The starting design was a 69-residue helical minibinder that lay across a largely helical surface of its target, a phosphoesterase from Geobacteraceae. All structures and binding effects described here are computed estimates, and experiments would be needed to confirm them.

Target sequence: MNILVLSDTHGNYPLAIKALDAAGPVDHIVHLGDGLDDAVIIEDISGLPTTKVVGNCDFSSSAVKDAIISLAGQSIFITHGHRYSVKSGLDGLYRKALDGGASVVLFGHTHLPLIENVHEVLFINPGCLSQSCQTTTYAMLSIICGKVTARIVPVA

Starting binder sequence: RPLTEEEKYRRRDRRMMDYVERNPELAPEFFAEIDRILDRRGPRTAERFRERNPAIFEEFARFREARAQ

Computed backbone of the complex, before any changes:
Amino acid sequence: MNILVLSDTHGNYPLAIKALDAAGPVDHIVHLGDGLDDAVIIEDISGLPTTKVVGNCDFSSSAVKDAIISLAGQSIFITHGHRYSVKSGLDGLYRKALDGGASVVLFGHTHLPLIENVHEVLFINPGCLSQSCQTTTYAMLSIICGKVTARIVPVA
Amino acid sequence: RPLTEEEKYRRRDRRMMDYVERNPELAPEFFAEIDRILDRRGPRTAERFRERNPAIFEEFARFREARAQ
Repeated sequence: MNILVLSDTHGNYPLAIKALDAAGPVDHIVHLGDGLDDAVIIEDISGLPTTKVVGNCDFSSSAVKDAIISLAGQSIFITHGHRYSVKSGLDGLYRKALDGGASVVLFGHTHLPLIENVHEVLFINPGCLSQSCQTTTYAMLSIICGKVTARIVPVA
Repeated sequence: RPLTEEEKYRRRDRRMMDYVERNPELAPEFFAEIDRILDRRGPRTAERFRERNPAIFEEFARFREARAQ
């Protein structure tokens, strides 16, 4: 299973489209907030299952703030991160992941890409696709035979 | 008052048209990216895209016709 992870697009949906085109095979899209309208465009073009969470810049009554989802047998905690002090560290996210039984955490908000293992929990931040970001990136998450791998991919 | 689903589609269609109208030099690459995405997904996805995005689809169709020549 190949999962495209985007965050913090802030209206830059053309770059999100470029990322989807460049990503190749994708089975599921996750948008981690601050650009839910951009996520809807990507969902409409692709027809792919798309998980969306609310960021600090979004207004939506239909989108959730946090989720624990199961993809290819992996329990994944999905959040924008702004409610967990992620600019100060991962402790809040780690505690939430343990409480929810998640082994993978997808978060945004910092605009900084990250892949880090902490005590058997894999943390992934795809970075930012906003026009204001110096470096624009997305993440590809692959789940094959119970093994989770991730990579950060720059977009032009 | 919340927008209907139809009104949301129309707003997104207009948003994409605004982009290509404001950035005509970027439109070929934009359409080529969408064309590749739709081709990977198949004809049912392309049909749904057309139904929800009639203005941008007409512009996209002209692009596809030009590329085939």

The binder's first helix brought Arg12, Arg15, Met16 and Tyr19 to the region around target Tyr13, Pro14 and Ile41. Its second helix laid Phe30, Ile34 and Ile37 over a nonpolar patch that included target Ile17, Leu20 and Ile45, while Glu29, Glu33, Arg36 and Arg40 faced target Lys18 and Asp21. The third helix reached target Asp44 and Ile45. Each mutant was built on and compared with the best design so far, called the reference, which at first was the starting design.

Glu33Gln, in the second helix, was predicted to be neutral. The glutamate had formed a salt bridge with target Lys18 but also sat near the like charge of target Asp21. Glutamine touched both without carrying a charge, so the lost attraction and the relieved repulsion may have cancelled.

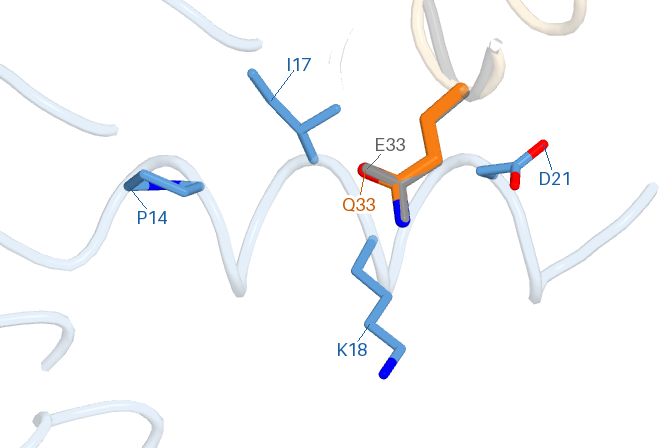
Glu33Gln near target Lys18 and Asp21, with the old side chain in gray, the new one in orange and the target's residues in blue. Here and below, any dashes link polar atoms that lie close in one sampled model; some don't hold up in repeat predictions, and the text doesn't count them.

A mutant combining Arg15Asn, Phe30Val, Glu33Tyr and Ile34Tyr was predicted to bind far worse. It could not be placed reliably on the target, so its new contacts were unknown. Arg15 had bonded to the backbone of target Gly11 and paired with target Asp38, while Phe30 and Ile34 had covered nonpolar surface. Several of these losses could have contributed.

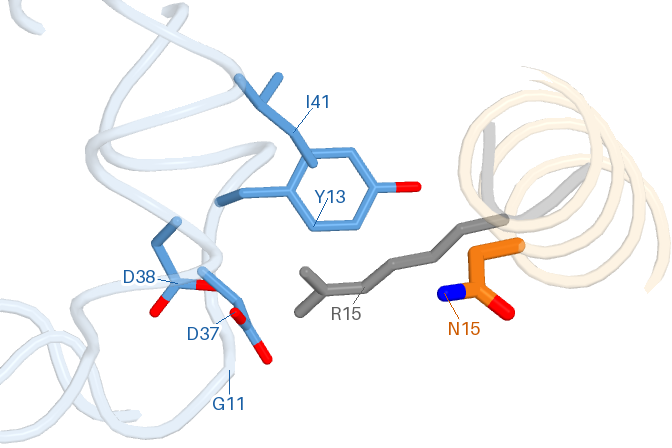
Arg15Asn overlaid on the reference pose, near target Gly11, Tyr13 and Asp38.

Arg36Met, in the second helix, was predicted to be severely damaging. Arginine had rested against target Asp21 and formed a salt bridge with it, whereas methionine only grazed it. Methionine is long and flexible but uncharged, which suggested that the positive charge mattered here.

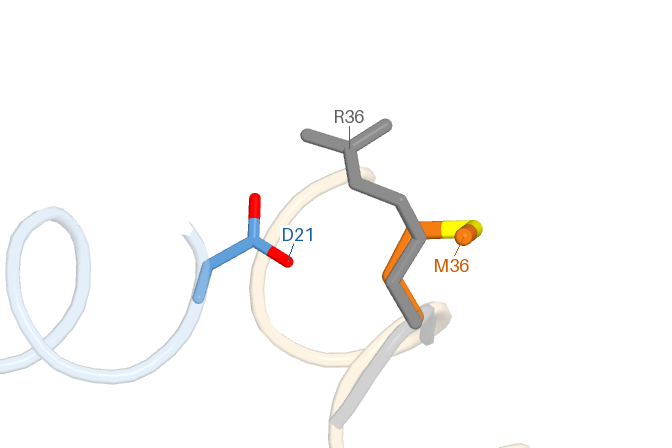
Arg36Met beside target Asp21.

Together, Met16Glu, Glu29Lys, Glu33Gln and Arg36Glu underperformed by a wide margin in silico. No dependable binding arrangement emerged. In the reference geometry, the charge reversals would put lysine near target Lys18 and glutamate near target Asp21, so repulsion was a plausible cause.

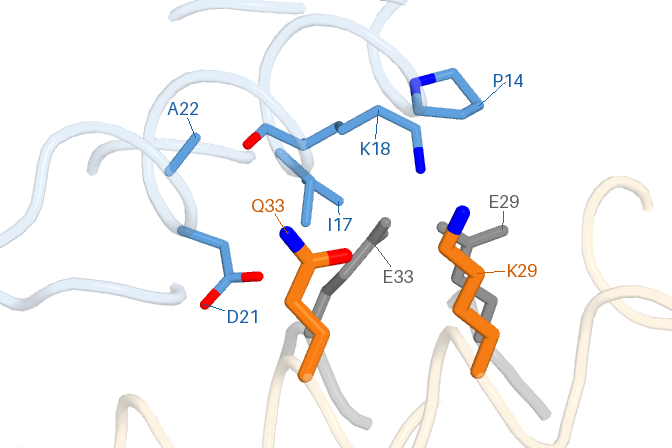
Glu33Gln and Glu29Lys overlaid on the reference pose, near target Lys18 and Asp21.

Glu33Tyr on its own was predicted to be tolerated. The ring lay against target Lys18 and Asp21, giving up both the salt bridge and the charge clash. Position 33 apparently had room for a bulky group but gained little from it.

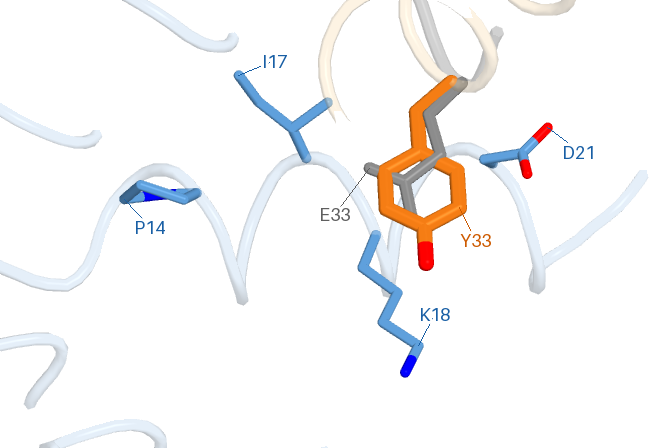
Glu33Tyr beside target Lys18 and Asp21.

Arg12Ala, in the first helix, left predicted binding about the same. Alanine still touched target Ile41 but lost the contact with target Val40 and the salt bridge to target Asp44. The binder's neighbouring Arg11 picked up a salt bridge with target Asp37, which may have compensated.

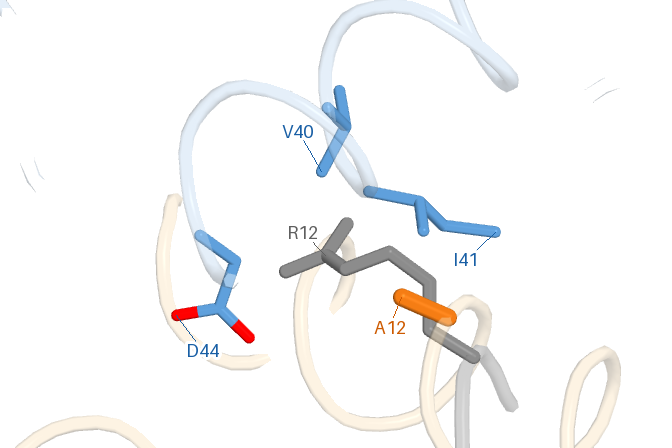
Arg12Ala near target Val40, Ile41 and Asp44.

The combination of Arg15Ile, Met16Glu, Tyr19Leu and Arg41Thr was predicted to be strongly deleterious. Its position on the target was uncertain. The mutations altered much of the surface that had met target Tyr13 and Pro14, and shortened the side chain that had reached target Ser46 and Leu48. Their separate effects could not be distinguished.

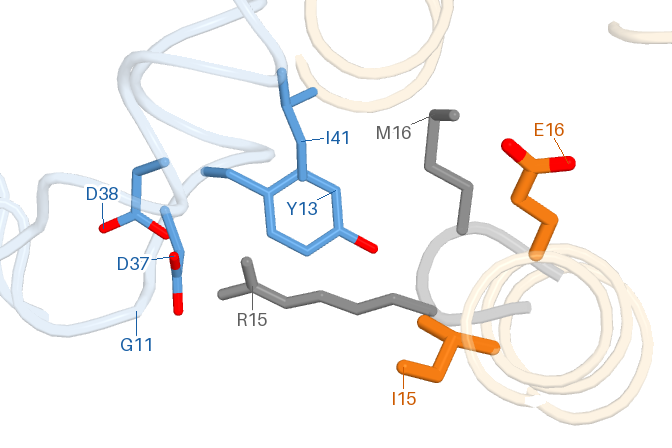
Arg15Ile and Met16Glu overlaid on the reference pose, near target Gly11, Tyr13 and Asp38.

With Tyr19His, Glu33Val, Phe49Val and Arg52Glu, the binder performed much like the reference in silico. His19 still met target Pro14, Val49 still met target Ile45, and Val33 added contact with target Ile17. Glu52 replaced a salt bridge to target Asp44 with a like-charge encounter. Either that bridge contributed little or other changes offset its loss.

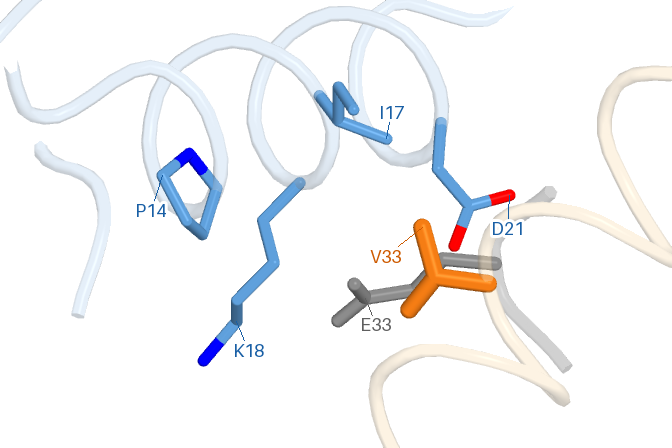
Glu33Val near target Ile17, Lys18 and Asp21.

A mutant carrying Glu33Arg, Arg40Leu, Arg48Lys and Phe49Glu was predicted to bind much worse. The modelling did not settle on a trustworthy complex. Leucine could not reproduce the bonds from Arg40 to the side chain and backbone of target Asp21, and Glu49 would bring a charge to nonpolar target Ile45. Both were possible causes, though neither was isolated.

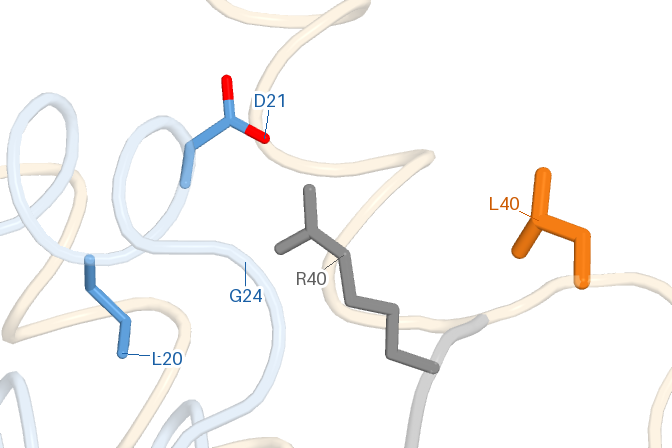
Arg40Leu overlaid on the reference pose, near target Leu20, Asp21 and Gly24.

Arg36Val underperformed badly in silico. The short, branched side chain hardly reached target Asp21, and the salt bridge disappeared. New salt bridges from the binder's Arg12 and Arg15 to target Asp37 did not make up the loss. As with methionine, the likely problem was the missing positive charge.

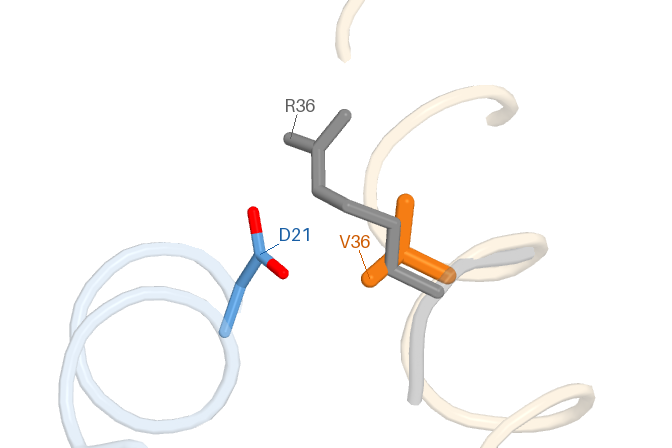
Arg36Val beside target Asp21.

The set Arg36Leu, Ile37Val, Leu38Phe and Arg40His, all in the second helix, was predicted to bind worse. Leu36 touched target Asp21 without pairing with its charge, and His40 made no lasting contact. Val37 kept most of the isoleucine's contacts, while Phe38 settled against target Ile45. Added nonpolar contact may explain why the drop was milder than for the single mutations at position 36.

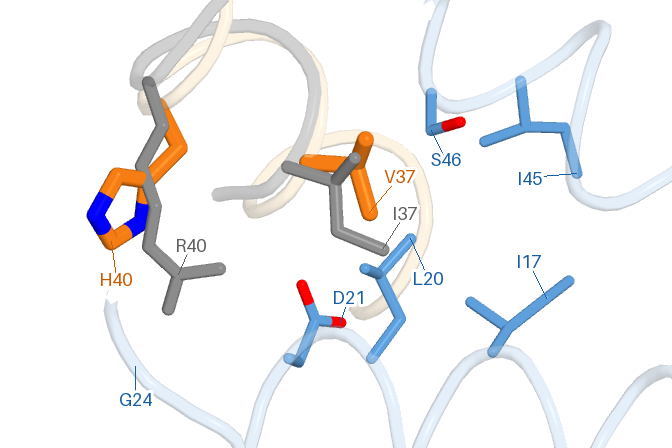
Ile37Val and Arg40His near target Leu20, Asp21, Ile45 and Ser46.

For Glu29Asp, near the start of the second helix, the predicted effect was neutral. The shorter acid lost the salt bridge to target Lys18 and made no persistent contact in its place. That ion pair seemed to be worth little, as is common when water competes for exposed charges.

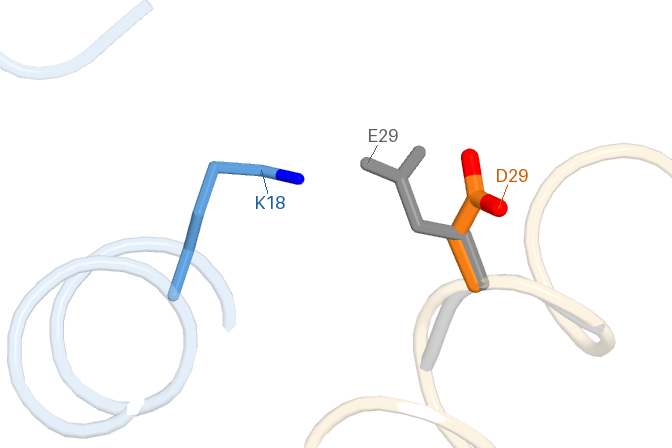
Glu29Asp near target Lys18.

Combining Glu29Asp, Arg36Met, Ile37Ala and Arg40Glu was predicted to be highly damaging. The binder had no well-defined placement. Arg36Met alone had already caused a large drop. In addition, Ala37 would leave less side chain to cover target Leu20 and Ile45, and Glu40 would face the like charge of target Asp21.

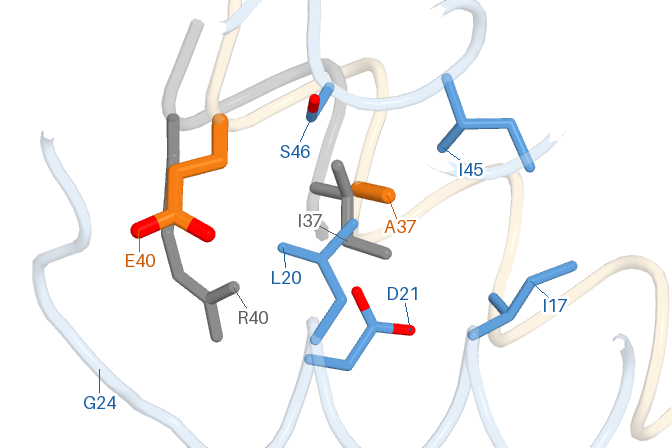
Ile37Ala and Arg40Glu overlaid on the reference pose, near target Leu20, Asp21 and Ile45.

Arg41Tyr, at the end of the second helix, was predicted to bind better. Arginine had lain against target Ser46 and Leu48 and hydrogen-bonded to the Ser46 backbone. Tyrosine stayed against both residues but bonded instead to the backbone of target Gly24 and Val26. A rigid ring tipped with a hydroxyl probably suited this mix of nonpolar surface and accessible loop backbone. This mutant became the reference, and Tyr41 was carried forward.

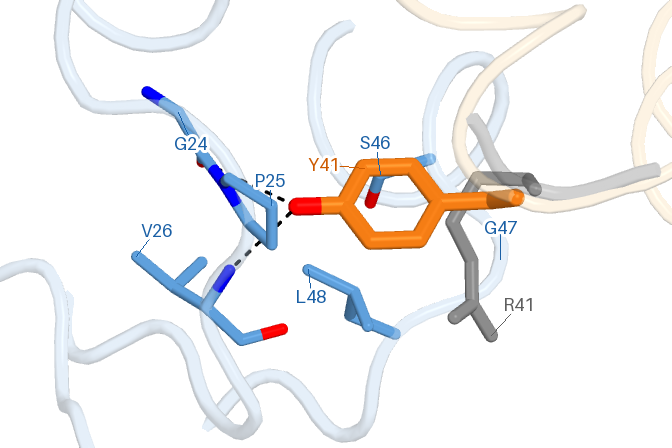
Arg41Tyr among target Gly24, Val26, Ser46 and Leu48.

On this background, Arg15Glu was predicted to be deleterious. Arg15 had paired with target Asp37 and Asp38, bonded to the backbone of target Gly11 and leaned on target Tyr13. Glutamate kept only the hydrogen bond from its own backbone to target Tyr13. A negative charge was probably ill suited to this acidic corner.

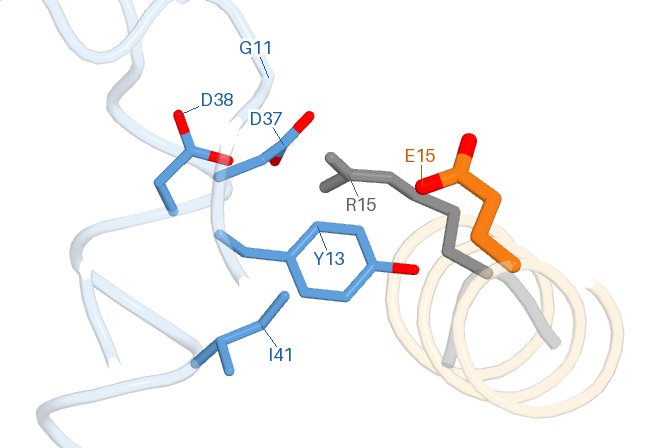
Arg15Glu near target Gly11, Tyr13, Asp37 and Asp38.

Glu33Gly made no appreciable difference in silico. Without a side chain, the position lost target Lys18 and only brushed target Asp21. This reinforced the inference that the glutamate's net contribution was small.

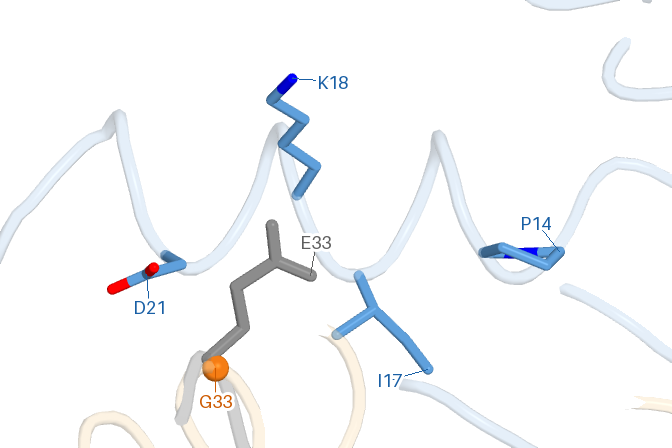
Glu33Gly near target Lys18 and Asp21.

Taken together, Arg15Met, Glu33Gly, Tyr41Phe and Asn53Tyr were predicted to be neutral. Met15 lost its salt bridges but lay against target Tyr13 and Asp37. Phe41 kept the ring's contacts without the hydroxyl's hydrogen bonds. Tyr53, in a binder loop, rested on and hydrogen-bonded to target Asp44, which asparagine had scarcely reached. Gains may have balanced losses, and a positive charge at position 15 was not essential in this context.

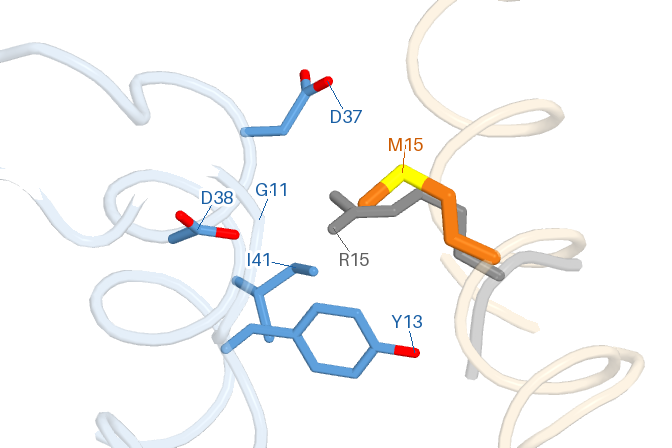
Arg15Met near target Tyr13, Asp37 and Asp38.

The mutant with Pro2Glu, Tyr9Arg, Glu33His and Asn53Tyr outperformed the reference in silico. His33 stayed against target Lys18 and replaced the charge clash with a hydrogen bond to target Asp21, while Tyr53 again bonded to target Asp44. The binder's Ile34 and Ile37 also gained contact with target Ile17. Glu2 and Arg9 made little or no target contact, so His33 and Tyr53 were the likelier contributors, although neither was tested alone. All four mutations were carried into the new reference.

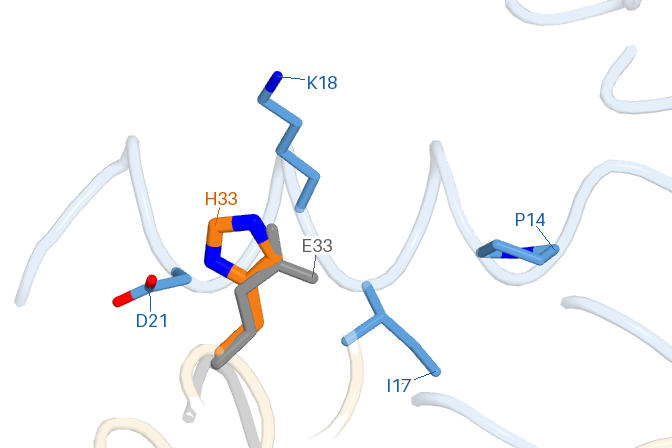
Glu33His beside target Lys18 and Asp21.

Glu29Ala was predicted to be tolerated. Alanine gave up the salt bridge to target Lys18 and stayed clear of the target. As with aspartate, losing this pair appeared to cost little, and the reference was retained.

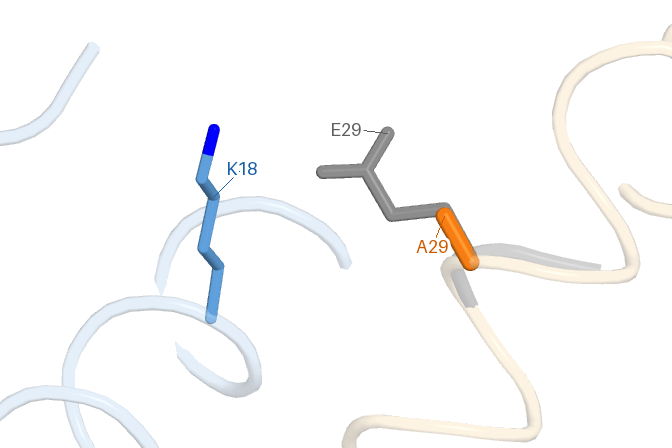
Glu29Ala near target Lys18.

The best design overall carried Pro2Glu, Tyr9Arg, Glu33His, Arg41Tyr and Asn53Tyr. It was predicted to bind far better than the starting design, and its interface was modelled with confidence.

Final binder sequence: RELTEEEKRRRRDRRMMDYVERNPELAPEFFAHIDRILDRYGPRTAERFRERYPAIFEEFARFREARAQ

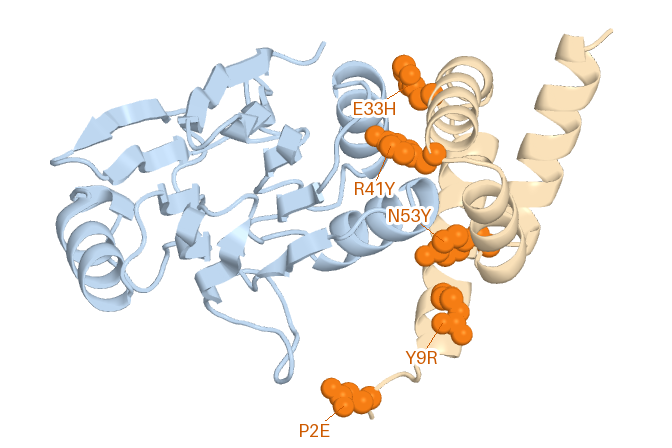
The whole final complex, with the target in pale blue, the binder in pale orange and the side chains that differ from the start as orange spheres.

For this target, the predictions favored a binder that surrounded target Asp21 with positive charges and hydrogen-bond donors. Arg36 had the clearest support, with Arg40 and His33 alongside it. Nonpolar side chains at binder positions 30, 34, 37 and 49 covered the patch formed by target Tyr13, Pro14, Ile17, Leu20 and Ile45, though their individual contributions were not isolated. Tyrosine was favored at binder position 41, where it reached the target's loop backbone, and, less certainly, at position 53 beside target Asp44. Arginine suited position 15, near target Asp37 and Asp38.

Binder positions 12, 29 and 33 were forgiving, and salt bridges to target Lys18 appeared dispensable. The predictions argued against a nonpolar residue at position 36 or an acid at position 15 and, on the weaker evidence of combined mutations, against giving up Arg40 or stripping bulk from positions 30 and 37.